# Binding an FCD domain-containing protein

The target was an FCD domain-containing protein from Actinomycetes: MSPRADAKPTNADRVYEQIRADIFAAVLEPGSRLKFPELCAGYGTSVGVAREALSRLVADRLVRFQPRLGYSVAELSHAELVDITLARVEIEGATFRLAVTHGDVGWESEILAAHHRLSRIDTAQFTASAKVLDDWYLAHGAFHHALLTGCPSTRMIEVSSRLREESELYRRWAGPLGNENDRDVAGEHRAILDAALERDADRAAELLRDHIARTTQVLLSGVGAAEGPDAEGPDAEASARTERSERTKP

The starting minibinder: MSKSERQQLLFQLFQLKLKLYRLKIRLAQARKNAGNKNVSIEDVIYAMRQLEEKIEETKEEIREVRRMLR

Predicted structure:
Amino acid sequence: MSPRADAKPTNADRVYEQIRADIFAAVLEPGSRLKFPELCAGYGTSVGVAREALSRLVADRLVRFQPRLGYSVAELSHAELVDITLARVEIEGATFRLAVTHGDVGWESEILAAHHRLSRIDTAQFTASAKVLDDWYLAHGAFHHALLTGCPSTRMIEVSSRLREESELYRRWAGPLGNENDRDVAGEHRAILDAALERDADRAAELLRDHIARTTQVLLSGVGAAEGPDAEGPDAEASARTERSERTKP
Amino acid sequence: MSKSERQQLLFQLFQLKLKLYRLKIRLAQARKNAGNKNVSIEDVIYAMRQLEEKIEETKEEIREVRRMLR
């Protein structure tokens, strides 16, 4: 997503992208500690480069730095997801409205192409192929990003994208398919695209806001309604699953 | 088992399979770092052990979810 895509990738860029991808895939689990010896050995890098990469991930809110505790993967919580969703609805919705108003024909071509790539992924193969699921996540993110790029404000695009990526952590970790069978996600994407191409900016933004809000409702219902000590949302569920695996390993 | 419960377990299975896939990639990459002058061999061995342990845990989680789906 960087506006400086023509710059040569640095070693810090590589390490950043690798750690980021491993956070989204739960190789580095929400709430887990990030220790420099393990990072350096696992990613083939020095402490200085790893620290630079982690600092960027802290700015993305995917990693947390705590005095005396060091770096850890961001924790998941119902309260944080709700707050992120509120921000996304307002900011990403406004960004998309401007994109629909100001986007040119090049932008129209980009959102059509991104939607086409997403629509061609056979979701029936998710059980059979982790690669197909990974491809879907990439295409899904690319579609949502493409929708925003018609906005004339680079800063609005960047803030919206950061918020969306932060919420993606919840989808990856707490995103059960709860009510997904009763929800036509592909139809929602097509309706958003159609409204954008018709240049109905108010309708397009409304559809996107509803899509974002509904996704959060599905994520929250999938984690369960319990708010007790053991059910603090996706992070508590992930921690309990990890502890249960270690204690009950066959 | 309800239809909703089955769908929840299928999603868990998808995510665990993706996690396992990337863990194996990470392990292969860690092995390559044994010759990297920027890292000690002791740290590489430790990282590999941690990744191998996580791989086995993830495989067991997959087996458990599959048992619940039967």

All structures and binding outcomes here were computed, not measured.

## The binder's first helix

The first mutant had methionine in place of Phe14, valine in place of Lys17, tryptophan in place of Leu18 and glutamate in place of Asn33. The first three original residues touched the target between Phe126 and Tyr137, while Asn33 hydrogen-bonded to target Ala41 and Gly42. With these mutations, we saw much looser predicted binding than with the parent sequence, the best design so far. No reliable pose emerged; perhaps tryptophan was too bulky.

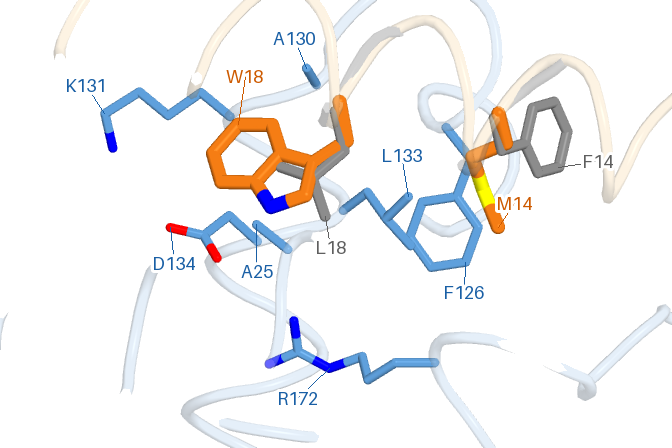
Tryptophan in place of Leu18 and methionine in place of Phe14, overlaid on the parent pose, with old side chains gray, new ones orange and target residues, including Leu133, blue. The close-ups each come from a single predicted structure, whose polar contacts are dashed; the text counts only contacts that most of the models share.

Next came asparagine in place of Phe11, methionine in place of Gln15 and valine in place of Arg26. The originals respectively lay against target Pro176, hydrogen-bonded to Tyr137 and formed a salt bridge with Asp22. Owing to these mutations, the modelled complex weakened greatly. Its geometry was uncertain, but each replacement lacked its predecessor's contact chemistry.

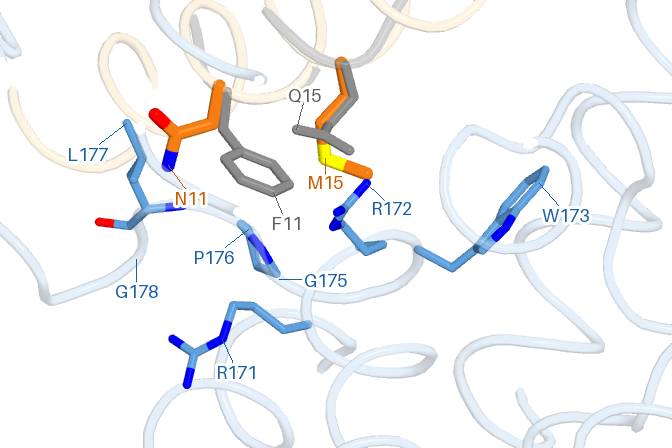
Methionine in place of Gln15 and asparagine in place of Phe11, overlaid on the parent pose near target Arg172 and Pro176.

Valine in place of Phe11, glycine in place of Leu18 and serine in place of Glu57 changed two hydrophobic contacts and a noncontacting position. Their predicted effect was to weaken binding. The binder shifted, Val11 kept only target Pro176, and Gly18 had no lasting partner, suggesting too little hydrophobic surface remained.

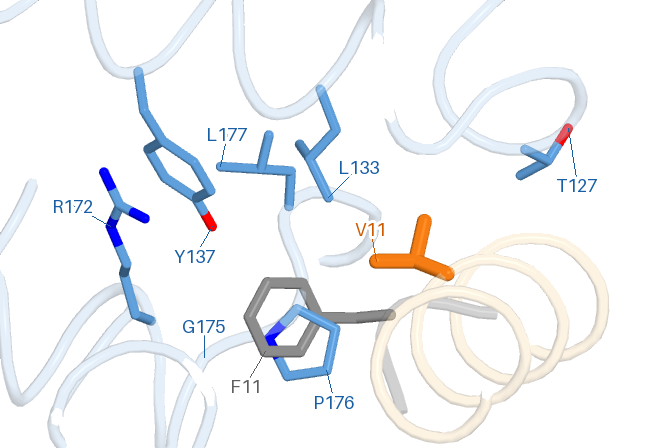
Valine in place of Phe11, near target Pro176 and Leu177.

Tryptophan in place of Phe14, alanine in place of Val44 and tryptophan in place of Tyr46 altered contacts with target Leu133, Ala41 and Glu38, respectively. The predicted interaction suffered. Trp14 hydrogen-bonded to target Thr127 but lost Leu133, and Ala44 only grazed target Ala41, so poorer packing was a plausible cause.

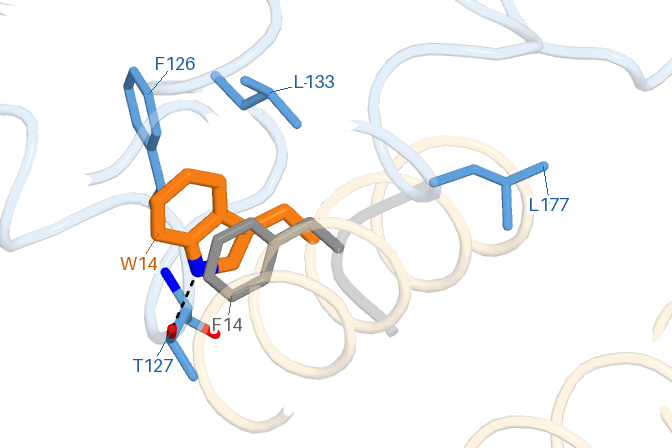
Tryptophan in place of Phe14, near target Phe126 and Thr127.

Leucine in place of Phe11, lysine in place of Tyr46 and glutamine in place of noncontacting Glu61 removed rings from beside target Pro176 and Glu38. These mutations were expected to lower affinity. Leu11 still met the target loop, but Lys46 did not hold target Glu38, a possibly costly loss.

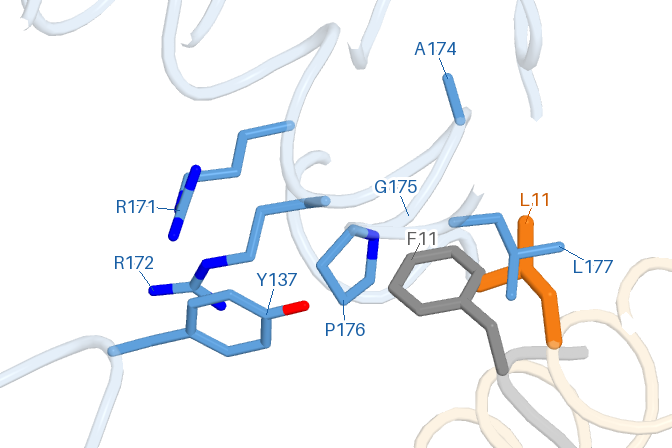
Leucine in place of Phe11, near target Gly175 and Leu177.

## The target's acidic patch

Another mutant carried tyrosine in place of Gln15, leucine in place of Lys19, tyrosine in place of Arg26 and leucine in place of Asn33. The originals supplied hydrogen bonds, plus salt bridges to target Glu29 and Asp22. We saw far looser predicted binding. No dependable pose formed; losing complementary charges may have contributed.

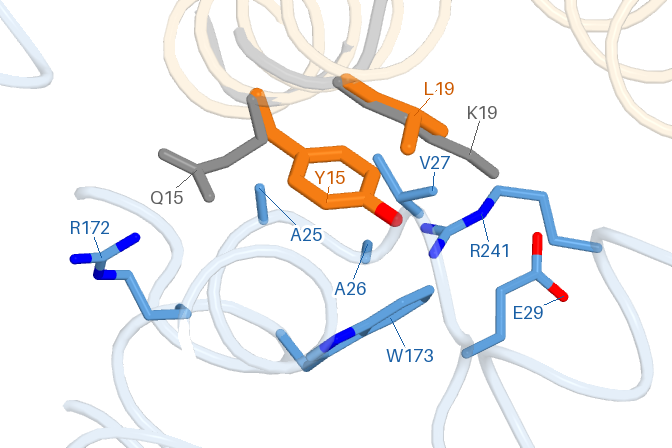
Tyrosine in place of Gln15 and leucine in place of Lys19, overlaid on the parent pose near target Glu29 and Arg172.

Leucine in place of Phe11, valine in place of Lys19 and glutamine in place of Asn33 changed the partners of target Pro176, Glu29 and Ala41. As a result, the modelled complex weakened sharply. The binder could not be placed reliably, leaving the cause unresolved.

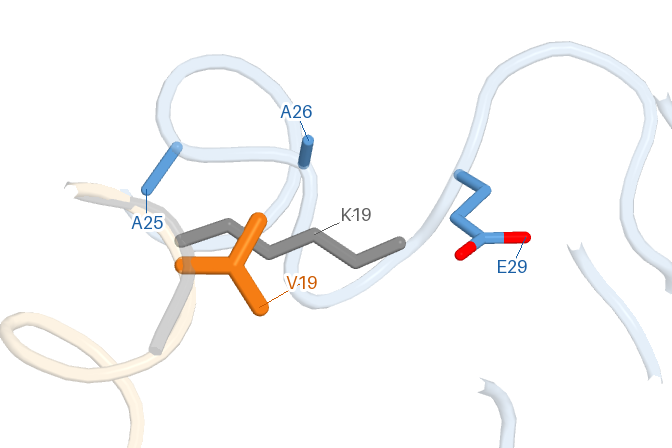
Valine in place of Lys19, near target Ala26 and Glu29.

## The surfaces around target Ala130 and Ala41

Glycine in place of Phe14, leucine in place of Lys17 and isoleucine in place of Leu18 changed residues touching target Phe126, Thr127 and Leu133. Their predicted effect was to strengthen binding greatly, and this mutant became the parent sequence. Leu17 rested on target Thr127 and Ala130, Ile18 added target Ala25, and Gly14 made little contact. Binder Phe11 now reached target Leu133. Removing a ring may have let its hydrophobic neighbors settle closer, although no mutation was tested alone.

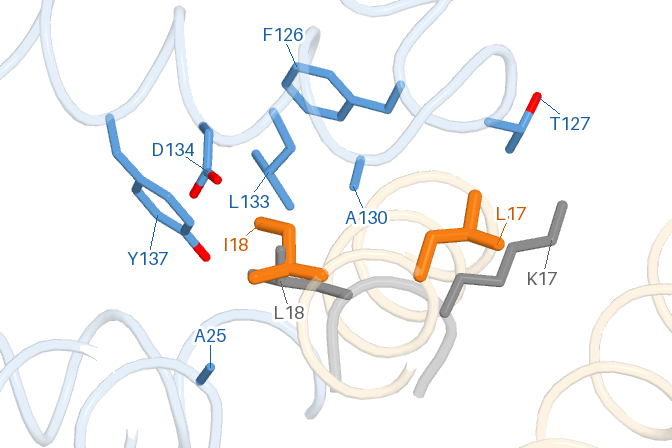
Isoleucine in place of Leu18 and leucine in place of Lys17, near target Ala130 and Leu133.

Next came glutamate in place of Tyr21, threonine in place of Asn33, lysine in place of Ile41 and lysine in place of Tyr46. Ile41 had no steady partner; the others touched target Ala130, Ala41 and Glu38, respectively. The predicted interaction benefited, and all four were carried forward. Thr33 kept the backbone hydrogen bond to target Ala41 and added packing there, a possible contribution. Glu21 still met target Ala130, while Lys46 only brushed target Glu38.

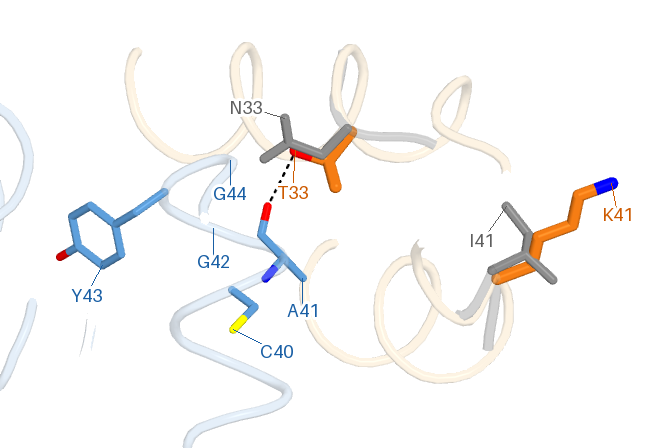
Threonine in place of Asn33 and lysine in place of Ile41, with target Ala41 and Gly42.

Valine in place of Leu10, asparagine in place of Gln15 and leucine in place of Ala30 altered two marginal contacts and Gln15's hydrogen bonds to target Phe24, Tyr137 and Arg172. Affinity was expected to stay about the same, so the parent sequence stood. Val10 packed against target Phe126, and Leu30 against target Ala41. Of the hydrogen bonds, Asn15 kept only that to Tyr137, so gains and losses perhaps cancelled.

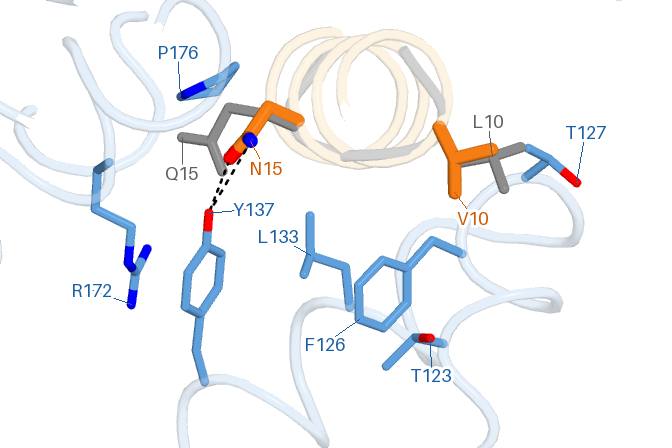
Asparagine in place of Gln15 and valine in place of Leu10, near target Tyr137 and Phe126.

## The target's Pro176 loop and nearby helices

Leucine in place of Phe11 and leucine in place of Gln12 changed partners of target Pro176. With them came isoleucine in place of Thr33, which bonded to target Ala41, and aspartate in place of Gln50, which grazed target Glu38. We saw looser predicted binding. Positions 12 and 33 lost their hydrogen bonds and Asp50 brought like charge near Glu38, all plausible penalties.

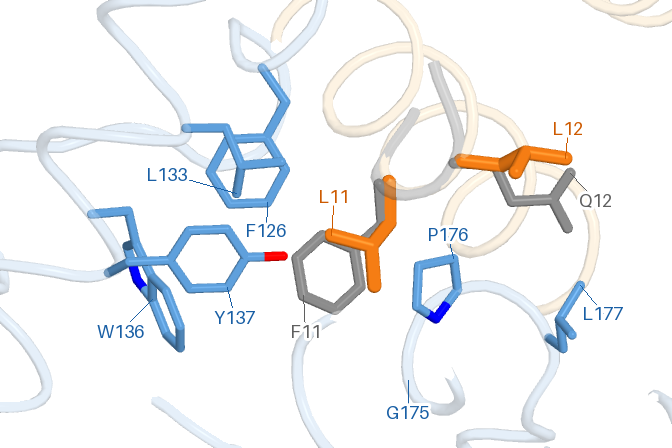
Leucine in place of both Phe11 and Gln12, near target Leu133 and Pro176.

Glutamine in place of Leu10, leucine in place of Phe11 and valine in place of Ala47 followed. Phe11 lay against target Phe126, Leu133, Trp136 and Pro176; the others scarcely reached the target. Owing to these mutations, the modelled complex strengthened, giving a new parent sequence. Gln10 packed against target Thr123, Ala124 and Thr127, and Val47 against target Glu38 and Ala41. These additions may have outweighed Leu11's loss of Trp136.

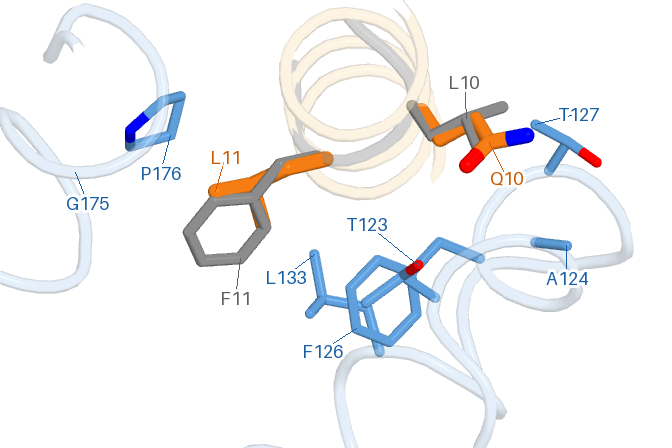
Leucine in place of Phe11 and glutamine in place of Leu10, near target Thr123 and Phe126.

The next mutant had glutamate in place of Gln8, arginine in place of Gln10 and asparagine in place of Ile18. The originals respectively hydrogen-bonded to the target's Pro176 loop, touched Thr123 and nestled between Ala25 and Leu133. The predicted effect was to weaken binding. Glu8 moved to target Glu180, Arg10 lost target Thr123, and Asn18 made only faint contacts, probably suiting its largely hydrophobic site poorly.

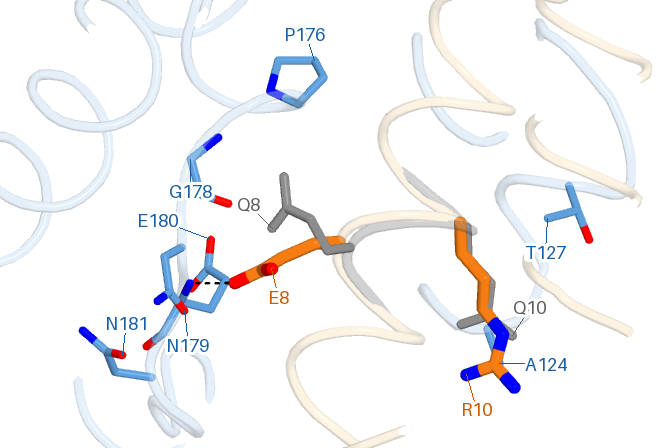
Glutamate in place of Gln8 and arginine in place of Gln10, near target Glu180 and Thr127.

Alanine in place of Leu13, alanine in place of Gln15, histidine in place of Val39 and aspartate in place of Gln50 changed neighbors of target Thr127, Tyr137, Cys40 and Glu38, respectively. The predicted interaction was essentially unaffected, and the parent sequence remained. The alanines still touched target Thr127 and Pro176, suggesting that Gln15's hydrogen bonds were dispensable here.

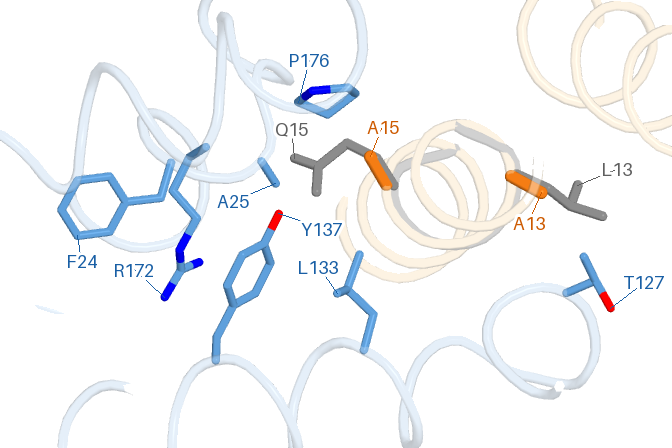
Alanine in place of both Gln15 and Leu13, near target Pro176 and Thr127.

Tyrosine in place of Gly14, serine in place of Val44 and leucine in place of Gln50 altered residues beside target Phe126, Ala41 and Glu38. These mutations were expected to lower affinity. Tyr14 bonded to target Thr127, but Ser44 lost packing and binder Gln8 lost hydrogen bonds to the target loop. The ring may have nudged the helix aside.

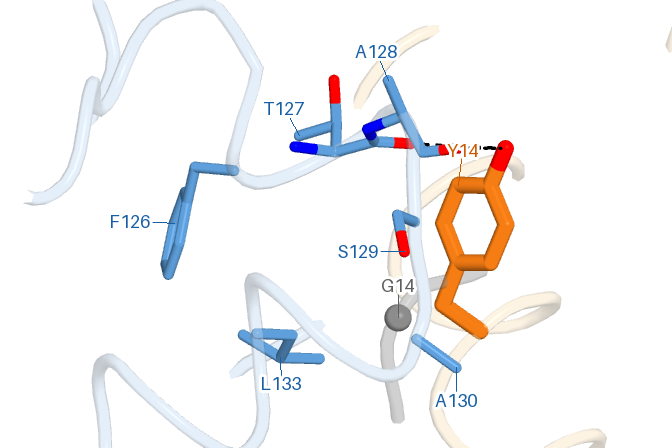
Tyrosine in place of Gly14, near target Thr127 and Leu133.

Aspartate in place of Ser4, glycine in place of Leu11 and valine in place of Leu17 changed a hydrogen-bond partner of target Asp182 and packing around target Phe126 and Thr127. We saw looser predicted binding. Asp4 sat near the like charge of Asp182, Gly11 hardly reached the target, and Val17 kept only target Ala130. Repulsion and lost packing were likely causes.

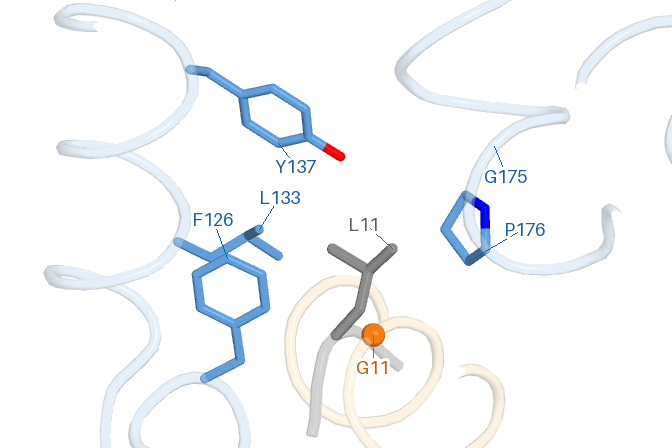
Glycine in place of Leu11, near target Leu133 and Pro176.

Methionine in place of Leu11, glutamine in place of Glu21 and glutamine in place of Asp43 altered neighbors of target Leu133, Ala130 and Pro37. The modelled complex held about as before, and the mutations were not kept. Met11 had the same partners as leucine, suggesting that either hydrophobic chain fitted.

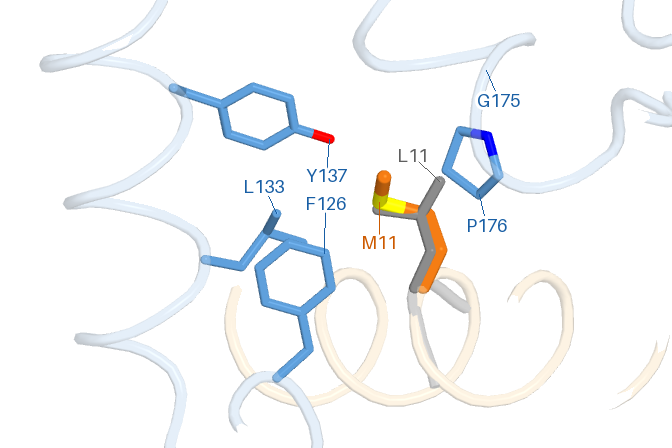
Methionine in place of Leu11, near target Phe126, Leu133 and Pro176.

## The whole interface

The best design carried Gln10, Leu11, Gly14, Leu17, Ile18, Glu21, Thr33, Lys41, Lys46 and Val47. It was predicted to bind far better than the starting design, with a confidently modelled interface.

Its sequence was: MSKSERQQLQLQLGQLLIKLERLKIRLAQARKTAGNKNVSKEDVIKVMRQLEEKIEETKEEIREVRRMLR

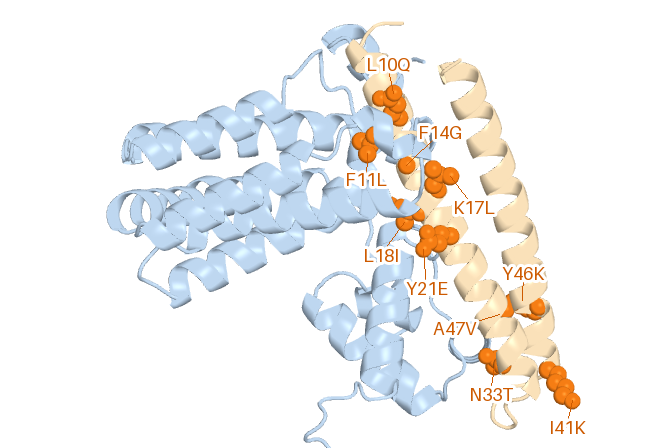
The final complex, with the target pale blue, the binder pale orange and side chains differing from the start as orange spheres.

The predictions favored hydrophobic side chains at binder positions 11, 17 and 18, covering the surface around target Phe126, Ala130 and Leu133, with glycine at 14. Around that core, binder Gln8 and Gln12 hydrogen-bonded to the target's Pro176 loop, and binder Gln10 lay against target Thr127. Binder Arg22 and Arg26 paired with target Asp22, while binder Thr33 and Val47 covered target Ala41.

Because mutations came in groups, individual preferences remained inferences. The predictions disfavored mutants with small or polar residues at 11 or 18, tryptophan or tyrosine at 14, uncharged residues at 19 or 26, or aspartate close against target Asp182 or Glu38.